# Fitting a nanobody to a PqqD family protein

A protein surface that mixes acidic side chains, hydrophobic patches and an exposed strand poses an awkward chemical problem. A binder has to cover the greasy parts while compensating any polar groups that it cuts off from water. The site considered here, on a PqqD family protein from Algihabitans albus, offered just that mixture to a nanobody (VHH). Nothing was tested at the bench, and all structures and binding outcomes were computed.

The target sequence: MKGRPRYVRNPEVVLTTVGGQFVLVLEAGARSYSLDPIASGIWRLLETPACSAEIFEALADAFPDEPPDQIAEDSAAVLGDLMAAGLVREA

The starting nanobody: EVQLVESGGGLVQPGGSLRLSCAASGRTSSVRAKGWYRQAPGKGRELVAGIVTKDGSTGYADSVKGRFTISRDNAKNTLYLQMNSLRPEDTAVYYCAFSASRIGSWDPDFFNYWGQGTLVTVSS

The two are predicted to dock like this:
């Protein structure tokens, strides 16, 4: 099914917390990425594989004061960045 | 969009000092990280110093620790790099860069906005 790609975490990524902020670590600490609240929410949602529509709906529910168009734009941008960094893959 | 303009580069003798400035204009409310990068001939861009917008925390490349200081003036929307005890190996084009990514990384690929660069030459 090509119409709805599902995203999964890269299993080699280690999650840690620094000062209450999620930090994703890859290559034994050589690469690290801190996540803001929306990016952290996306990472949590990907504990199980999810498509972009499921991610958007969950984020819209979790951040009700954010405009829906902004949630959609932000979730797409964050997914793109996570994939470009190798932190997330298409399933 | 964000526009960045660097100034303050030039020719200086070893042991000298320079202060680089980066004036930012446009919509900077989404900027989450600001940094100075440099690129010597034949090399990739490397982080020199960075500052996190939210809490002001800073980081430095090992090669410049103790010699360079990043700072900002939020009221003037300006980023600074104070460069002391300059060495010939500091010769490079220095770039100001801002990131609006919700993923914090010092990888240059995650920086959305770049200045044109200012040349620093350290030579006797």
């Amino acid at each position: 099914m090509k119409g709805r790609p599902r995203y999964v975490r890269n299993p080699e990524v280690v999650l840690t917390t620094v000062g209450g902020q999620f930090v994703l670590v890859l290559e034994a600490g050589a690469r690290s990425y801190s996540l803001d609240p929306i990016a952290s929410g996306i990472w949590r949602l990907l504990e199980t594989p999810a498509c972009s529509a499921e991610i958007f709906e969950a984020l819209a529910d979790a951040f009700p004061d954010e405009p829906p168009d902004q949630i959609a734009e932000d979730s797409a941008a964050v997914l793109g960045d996570l994939m470009a960094a190798g932190l997330v893959r298409e399933a | 969009e964000v526009q960045l303009v660097e100034s303050g580069g030039g020719l200086v003798q070893p042991g000298g000092s320079l202060r680089l400035s980066c004036a930012a204009s446009g919509r900077t409310s989404s900027v989450r990280a600001k940094g100075w990068y440099r690129q010597a001939p034949g090399k990739g861009r490397e982080l020199v110093a960075g500052i996190v917008t939210k809490d002001g925390s800073t980081g430095y490349a090992d090669s410049v620790k103790g010699r360079f200081t990043i700072s900002r003036d939020n009221a003037k929307n300006t980023l600074y790099l104070q460069m002391n005890s300059l060495r010939p190996e500091d010769t490079a084009v220095y770039y100001c860069a801002f990131s609006a990514s919700r993923i914090g990384s010092w990888d240059p690929d995650f920086f959305n906005y770049w200045g044109q660069g200012t040349l620093v030459t350290v030579s006797s």

Residues are numbered sequentially along each chain, without an antibody numbering scheme. The starting nanobody made contact mainly through its CDR3 loop, which lay along the target strand from Tyr33 to Leu35 and reached the helix carrying Asp74, Val78 and Asp81. From CDR1, the binder's Arg32 formed a salt bridge with target Asp36. Each variant was made from the current lead and compared with it, beginning with this design.

1. The first mutation changed binder glycine 104 to tyrosine. The glycine had formed a backbone-to-backbone hydrogen bond with target Ser34. Set against the current lead, the variant was predicted to bind less well. It had no reliable modelled placement on the target, so the cause was uncertain, though a large ring may have been hard to fit beside the strand.

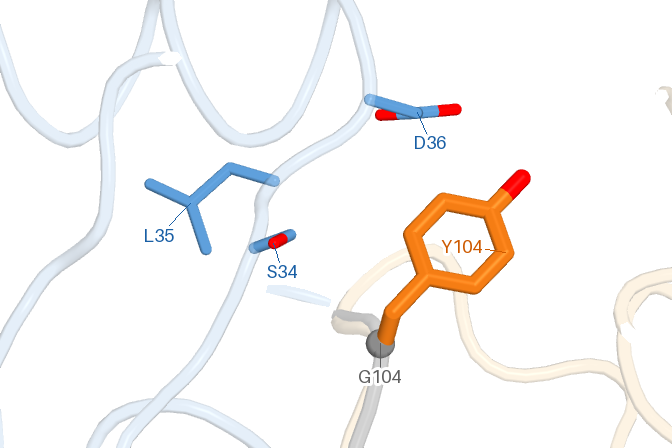
Binder glycine 104 to tyrosine near target Ser34, Leu35 and Asp36, with the old side chain in gray, the new one in orange and target residues in blue. Dashes in these pictures mark polar contacts in a single prediction; the discussion ignores those that don't recur across predictions.

2. Binder phenylalanine 110, which rested against target Tyr33, Asp81 and Ala85, was changed to histidine. This variant was dropped, with far worse predicted binding. No trustworthy complex emerged. Histidine kept a flat ring but made it more polar, which suggested that hydrophobic character mattered here.

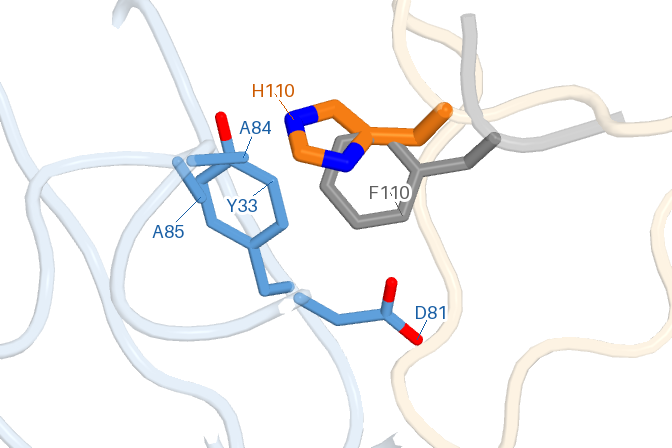
Binder phenylalanine 110 to histidine, with target Tyr33, Asp81, Ala84 and Ala85.

3. This variant combined binder arginine 102 to leucine with phenylalanine 110 to aspartate. The arginine had formed salt bridges with target Asp36 and Asp74, bonded to the Asp36 backbone and lain against Ile38 and Val78, while the phenylalanine touched Tyr33, Asp81 and Ala85. The binder lost much of its predicted affinity and could not be placed with confidence. Losing the salt bridges or bringing an acid near Asp81 could each have hurt, but the effects were not separable.

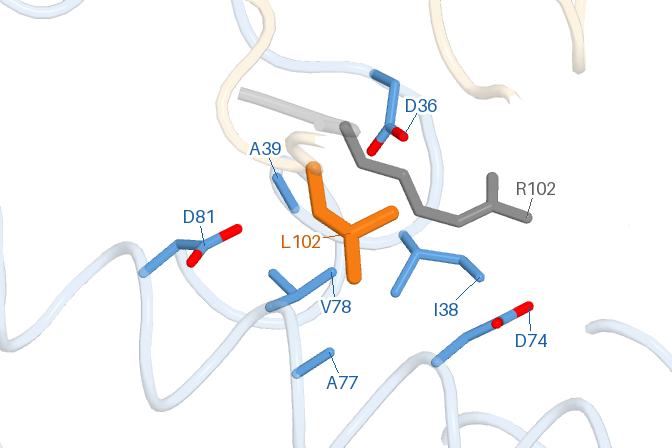
Binder arginine 102 to leucine, one of the paired mutations, among target residues including Asp36, Ile38, Asp74 and Val78.

4. Next came binder isoleucine 103 to valine, at a position surrounded by target Tyr33, Leu35, Asp81 and Leu82. The upshot was better predicted binding, and the variant became the current lead. Valine touched the same residues with one carbon fewer. It may have fitted more comfortably, but the contacts did not explain the gain.

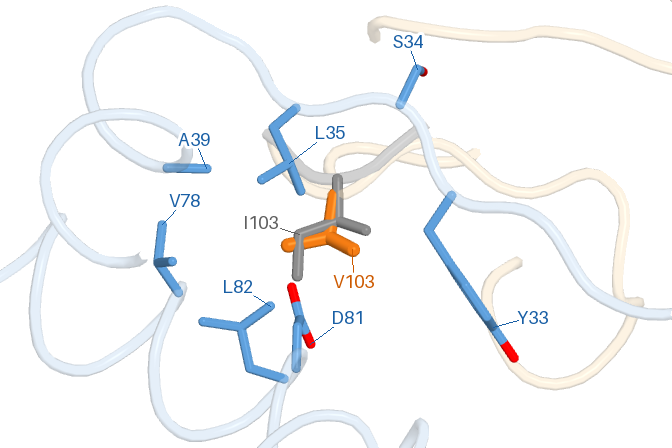
Binder isoleucine 103 to valine, with target residues including Tyr33, Leu35, Asp81 and Leu82.

5. Binder serine 101, a hydrogen-bond partner of target Asp81, was mutated to glutamate. The change sharply decreased computed affinity and left no dependable binding geometry. A small hydrogen-bond donor had given way to a longer, negatively charged side chain, which Asp81 probably repelled.

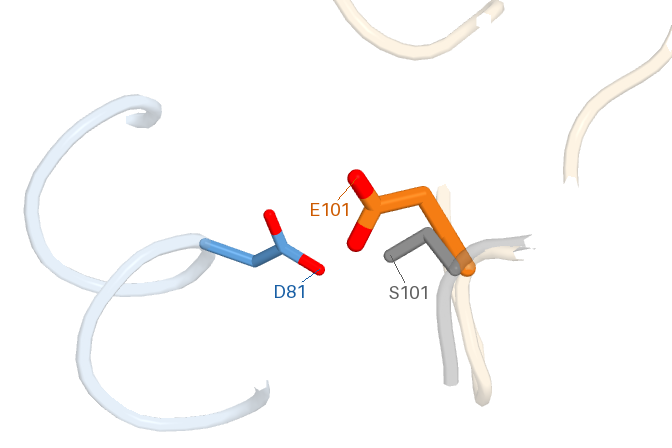
Binder serine 101 to glutamate beside target Asp81, with the variant overlaid on the earlier design's pose.

6. Binder phenylalanine 110 was changed to isoleucine, removing the ring that met target Tyr33, Asp81 and Ala85. With this swap the nanobody ended up a stronger predicted binder, and Ile110 was carried forward. It touched only Asp81, but contacts appeared elsewhere: binder Ser105 hydrogen-bonded to the backbone of target Ser32, and binder Asp107 settled against target Tyr33 and hydrogen-bonded to it. A smaller, still hydrophobic residue may have let the loop sit closer to the strand.

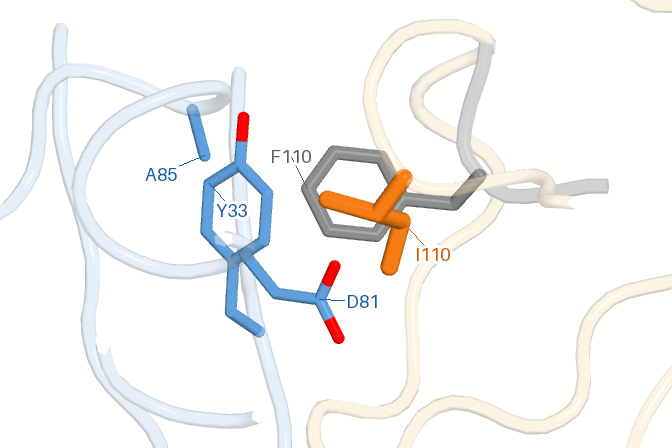
Binder phenylalanine 110 to isoleucine, with target Tyr33, Asp81 and Ala85.

7. Binder aspartate 109, which lay against target Ala84, was changed to asparagine. Compared with the current lead, its modelled binding was superior, and it took over. Asn109 kept the same Ala84 contact. Since the two side chains were so similar in shape, the likely benefit was the removal of a negative charge near an acidic helix.

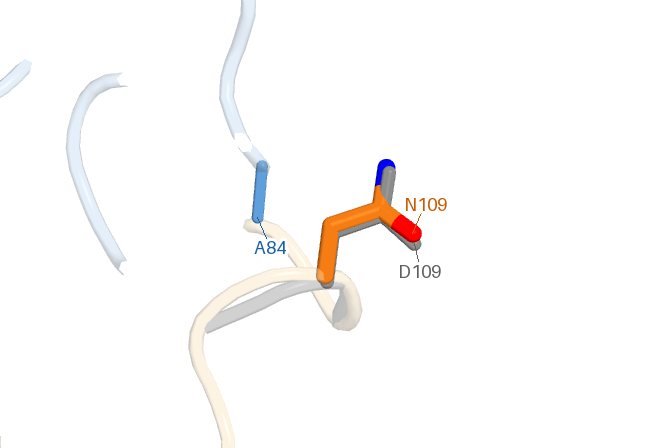
Binder aspartate 109 to asparagine beside target Ala84.

8. Binder arginine 102 to methionine altered the residue that bridged target Asp36 and Asp74 while lying across Ile38 and Val78. This one was discarded, as predicted binding was far worse. No convincing complex was found. Methionine offered a long, flexible chain without the charge, so hydrophobic contact apparently could not replace the salt bridges.

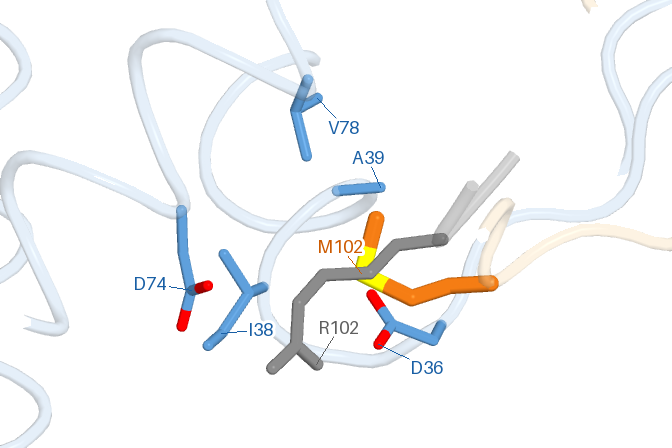
Binder arginine 102 to methionine, overlaid on the earlier design's pose, with target Asp36, Ile38, Ala39, Asp74 and Val78.

9. Binder serine 105 was mutated to isoleucine. The serine had touched target Tyr33 and hydrogen-bonded to the backbone of Ser32. The variant lost a great deal of computed affinity, and its position on the target became uncertain. Isoleucine lacked the hydroxyl and added branched bulk, either of which could have upset the fit against the strand.

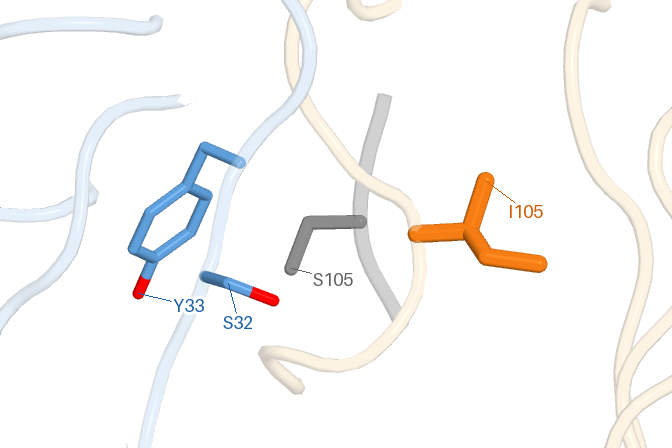
Binder serine 105 to isoleucine, with target Ser32 and Tyr33.

10. Two binder mutations came together, valine 103 back to isoleucine and glycine 104 to valine. In the current lead, Val103 touched target Tyr33, Leu35 and Leu82, and Gly104 bonded through its backbone to Ser34. The verdict was better predicted binding, and both mutations were kept. Ile103 added contact with Asp81, while Val104 preserved the backbone pairing with Ser34. Valine's preference for extended conformations may have steadied that pairing, but neither mutation was tried alone in this background.

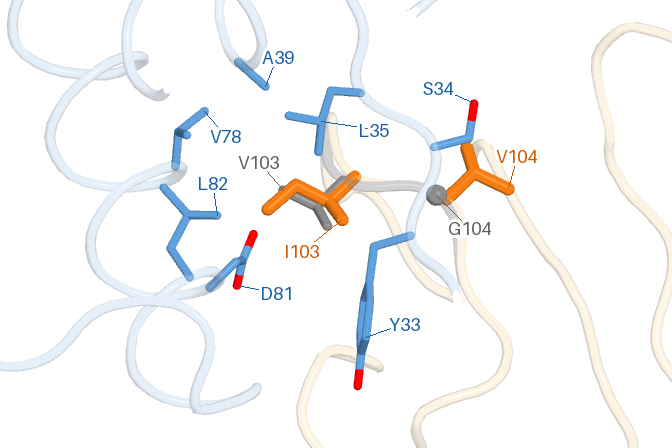
Binder valine 103 to isoleucine and glycine 104 to valine, with target residues including Tyr33, Ser34, Leu35, Asp81 and Leu82.

11. Binder isoleucine 103, again nestled among target Tyr33, Leu35, Asp81 and Leu82, was changed to threonine. This greatly decreased predicted affinity. Thr103 still touched Tyr33 and Leu35 on the strand but lost Asp81 and Leu82 on the helix. The similarly sized valine had served well earlier, so the likelier problem was a hydroxyl in a mostly hydrophobic pocket.

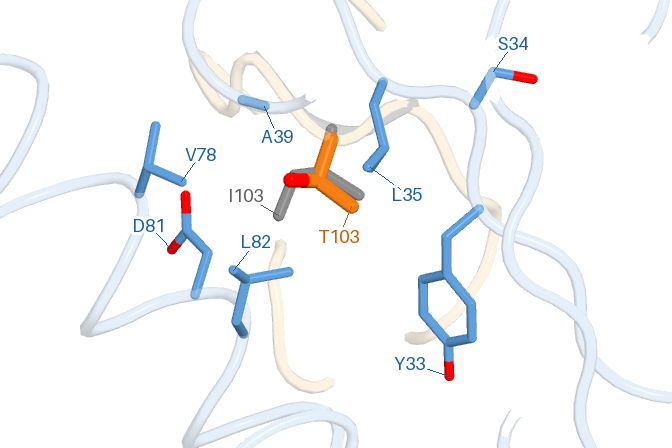
Binder isoleucine 103 to threonine, with target residues including Tyr33, Leu35, Asp81 and Leu82.

12. Binder asparagine 109, the neighbor of target Ala84, was mutated to leucine. The swap left a weaker binder in the prediction. Leucine still touched Ala84, so the contacts gave no clear explanation, although a polar amide may have suited the edge of the interface better.

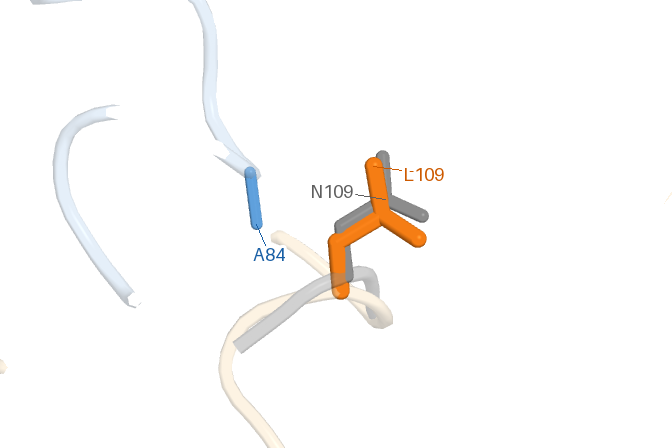
Binder asparagine 109 to leucine beside target Ala84.

13. Binder isoleucine 103 was changed to asparagine, in the pocket lined by target Tyr33, Leu35, Asp81 and Leu82. Against the current lead, its computed binding was far inferior, and no bound arrangement could be trusted. As with threonine, burying a polar group between leucines was probably costly.

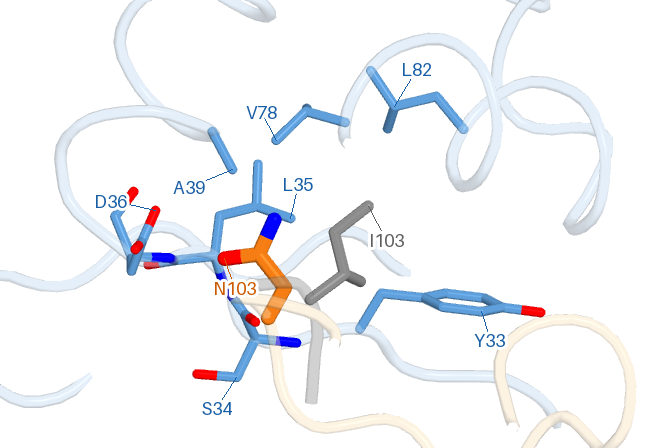
Binder isoleucine 103 to asparagine, overlaid on the earlier design's pose, with target residues including Tyr33, Leu35 and Leu82.

14. This variant paired binder arginine 102 to aspartate with aspartate 107 to serine. Arg102 had held the salt bridges to target Asp36 and Asp74, and Asp107 had hydrogen-bonded to target Tyr33. The pair was rejected, with much poorer predicted binding and no well-defined complex. Reversing the charge between two acids was a plausible cause, but losing the Tyr33 bond could also have contributed.

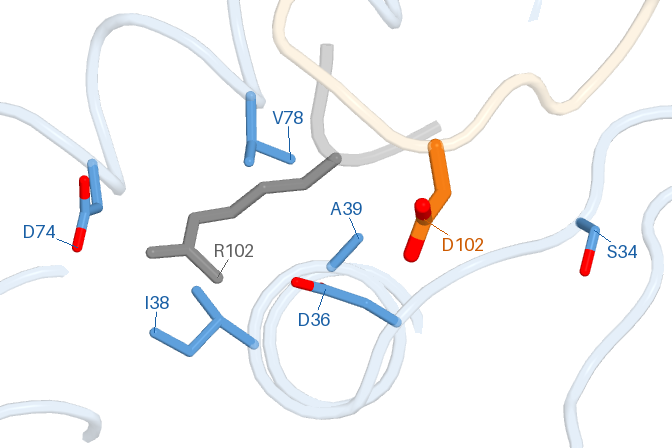
Binder arginine 102 to aspartate, overlaid on the earlier design's pose, with target residues including Asp36, Ile38, Asp74 and Val78.

15. Binder valine 104, whose backbone paired with target Ser34, was changed to isoleucine. The variant kept about the same predicted affinity, so the current lead retained valine. The Ser34 bond persisted, although binder Ile103 lost contact with target Leu35. An interaction made through the backbone apparently had little use for the extra carbon.

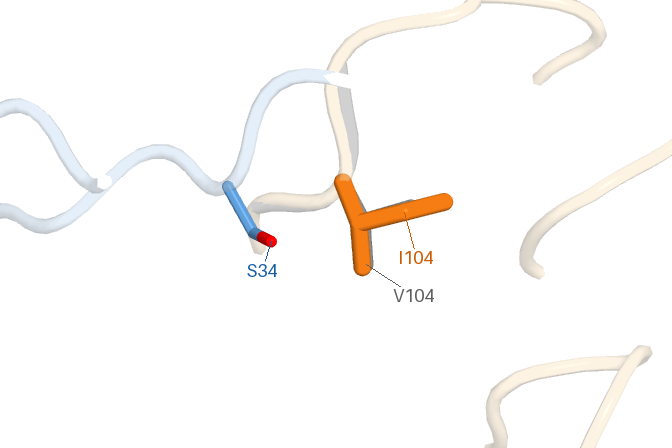
Binder valine 104 to isoleucine beside target Ser34.

16. Binder isoleucine 103 to leucine was combined with serine 105 to lysine. Ile103 had sat among target Tyr33, Leu35, Asp81 and Leu82, while Ser105 had engaged Tyr33 and the Ser32 backbone. The result was far worse predicted binding, with no credible structure to inspect. Leucine's different branching might have fitted poorly, or the long lysine might have disrupted the strand contacts, and the blame could not be divided.

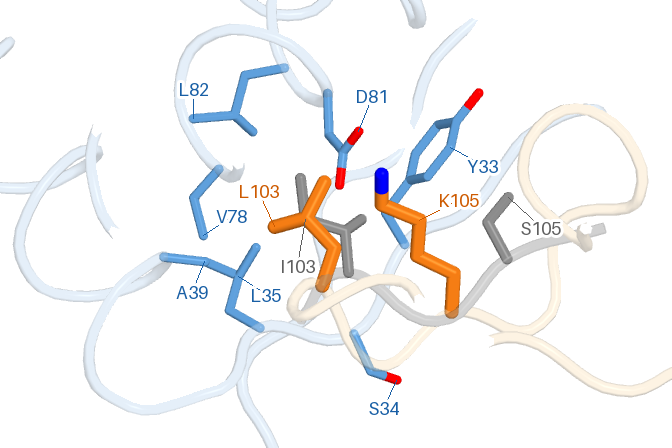
Binder isoleucine 103 to leucine and serine 105 to lysine, with target residues including Tyr33, Leu35, Asp81 and Leu82.

17. Binder asparagine 109, still resting on target Ala84, was mutated to proline. The change decreased modelled affinity. Pro109 made no consistent contact with the target, and its neighbors shifted: binder Pro108 now met target Arg31, and binder Ile110 met Tyr33. Meanwhile binder Ile103 lost Leu35, and Ser105 and Asp107 lost their hydrogen bonds to Ser32 and Tyr33. Proline's constrained backbone probably reshaped the loop at a cost that the new contacts did not repay.

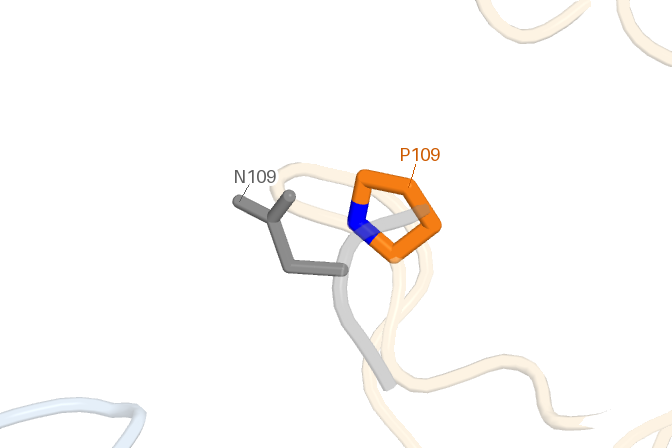
Binder asparagine 109 to proline, with the old binder overlaid on the new pose and no target residue near enough to be drawn.

18. Binder valine 104 to tyrosine came with isoleucine 110 to aspartate. The valine had paired with the backbone of target Ser34, and the isoleucine had leaned on Asp81. With both swapped in, the nanobody ended up a far weaker predicted binder that could not be reliably positioned. Tyrosine 104 had fared poorly in an earlier background, and an acid beside Asp81 invited repulsion, so either or both could have been responsible.

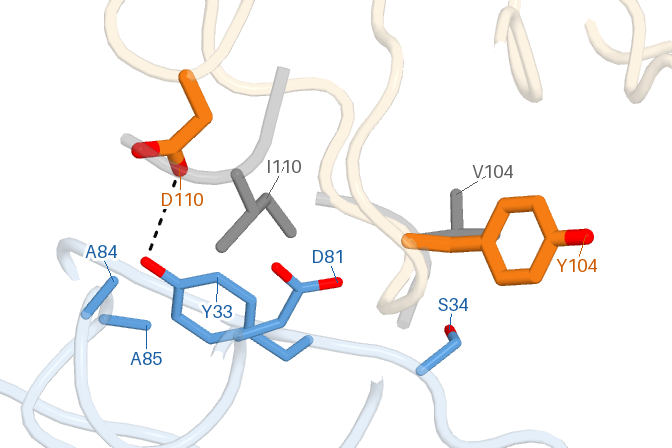
Binder valine 104 to tyrosine and isoleucine 110 to aspartate, with target Tyr33, Ser34, Asp81, Ala84 and Ala85.

19. Binder aspartate 107 was changed to serine on its own. The aspartate had lain against target Tyr33 and hydrogen-bonded to it. The variant suffered a large loss of predicted affinity and yielded no dependable complex. Serine could also form hydrogen bonds, but it may have been too short, or too weak an acceptor, to replace the carboxylate.

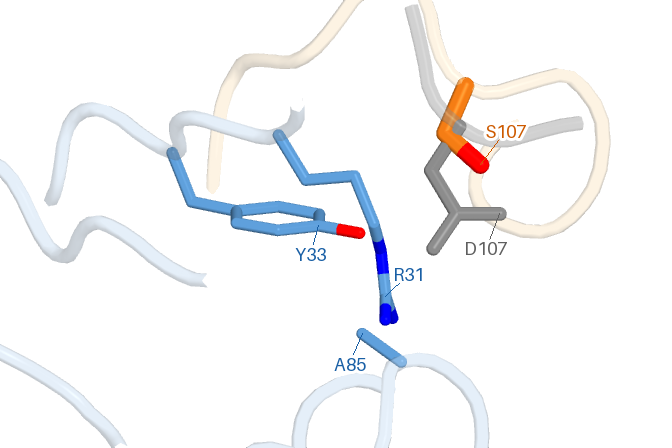
Binder aspartate 107 to serine, with target Arg31, Tyr33 and Ala85.

The best design overall was variant 10, which had a confidently modelled interface and was predicted to bind far better than the starting nanobody. It carried glycine 104 to valine, aspartate 109 to asparagine and phenylalanine 110 to isoleucine, with position 103 back at its original isoleucine.

Its sequence: EVQLVESGGGLVQPGGSLRLSCAASGRTSSVRAKGWYRQAPGKGRELVAGIVTKDGSTGYADSVKGRFTISRDNAKNTLYLQMNSLRPEDTAVYYCAFSASRIVSWDPNIFNYWGQGTLVTVSS

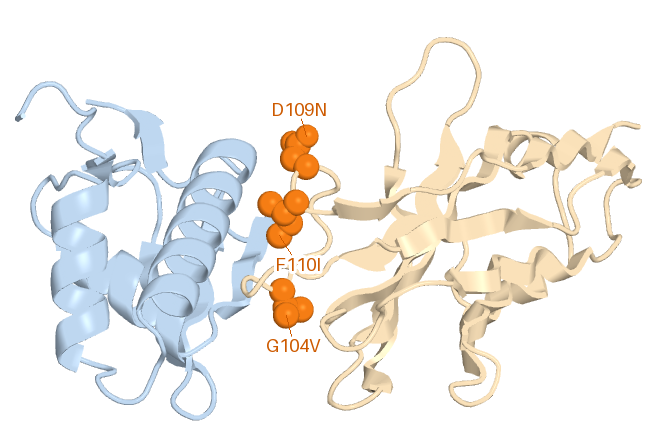
The whole final complex, with the target in pale blue, the binder in pale orange and the side chains that differ from the start as orange spheres.

For this target, the predictions favored a CDR3 that followed the strand while reaching across to the acidic helix. At its center they favored arginine at binder position 102, bridging target Asp36 and Asp74, and isoleucine or valine at 103, set among target Tyr33, Leu35 and Leu82. Valine or isoleucine also suited position 104, where the backbone paired with target Ser34.

Around that core, the preferred binder residues were short and polar: Ser101 for target Asp81, Ser105 for the Ser32 backbone and Asp107 for Tyr33. Facing the helix, neutral asparagine did best at 109 and aliphatic isoleucine at 110.

The predictions argued against removing the positive charge at 102, putting polar residues at 103 or 110, placing tyrosine at 104, adding bulk at 105, and using leucine or proline at 109. They also disfavored acids at 101, 109 and 110, near the helix that carried target Asp81. That caution was local, because at 107, where it had target Tyr33 as a partner, aspartate was strongly favored over serine.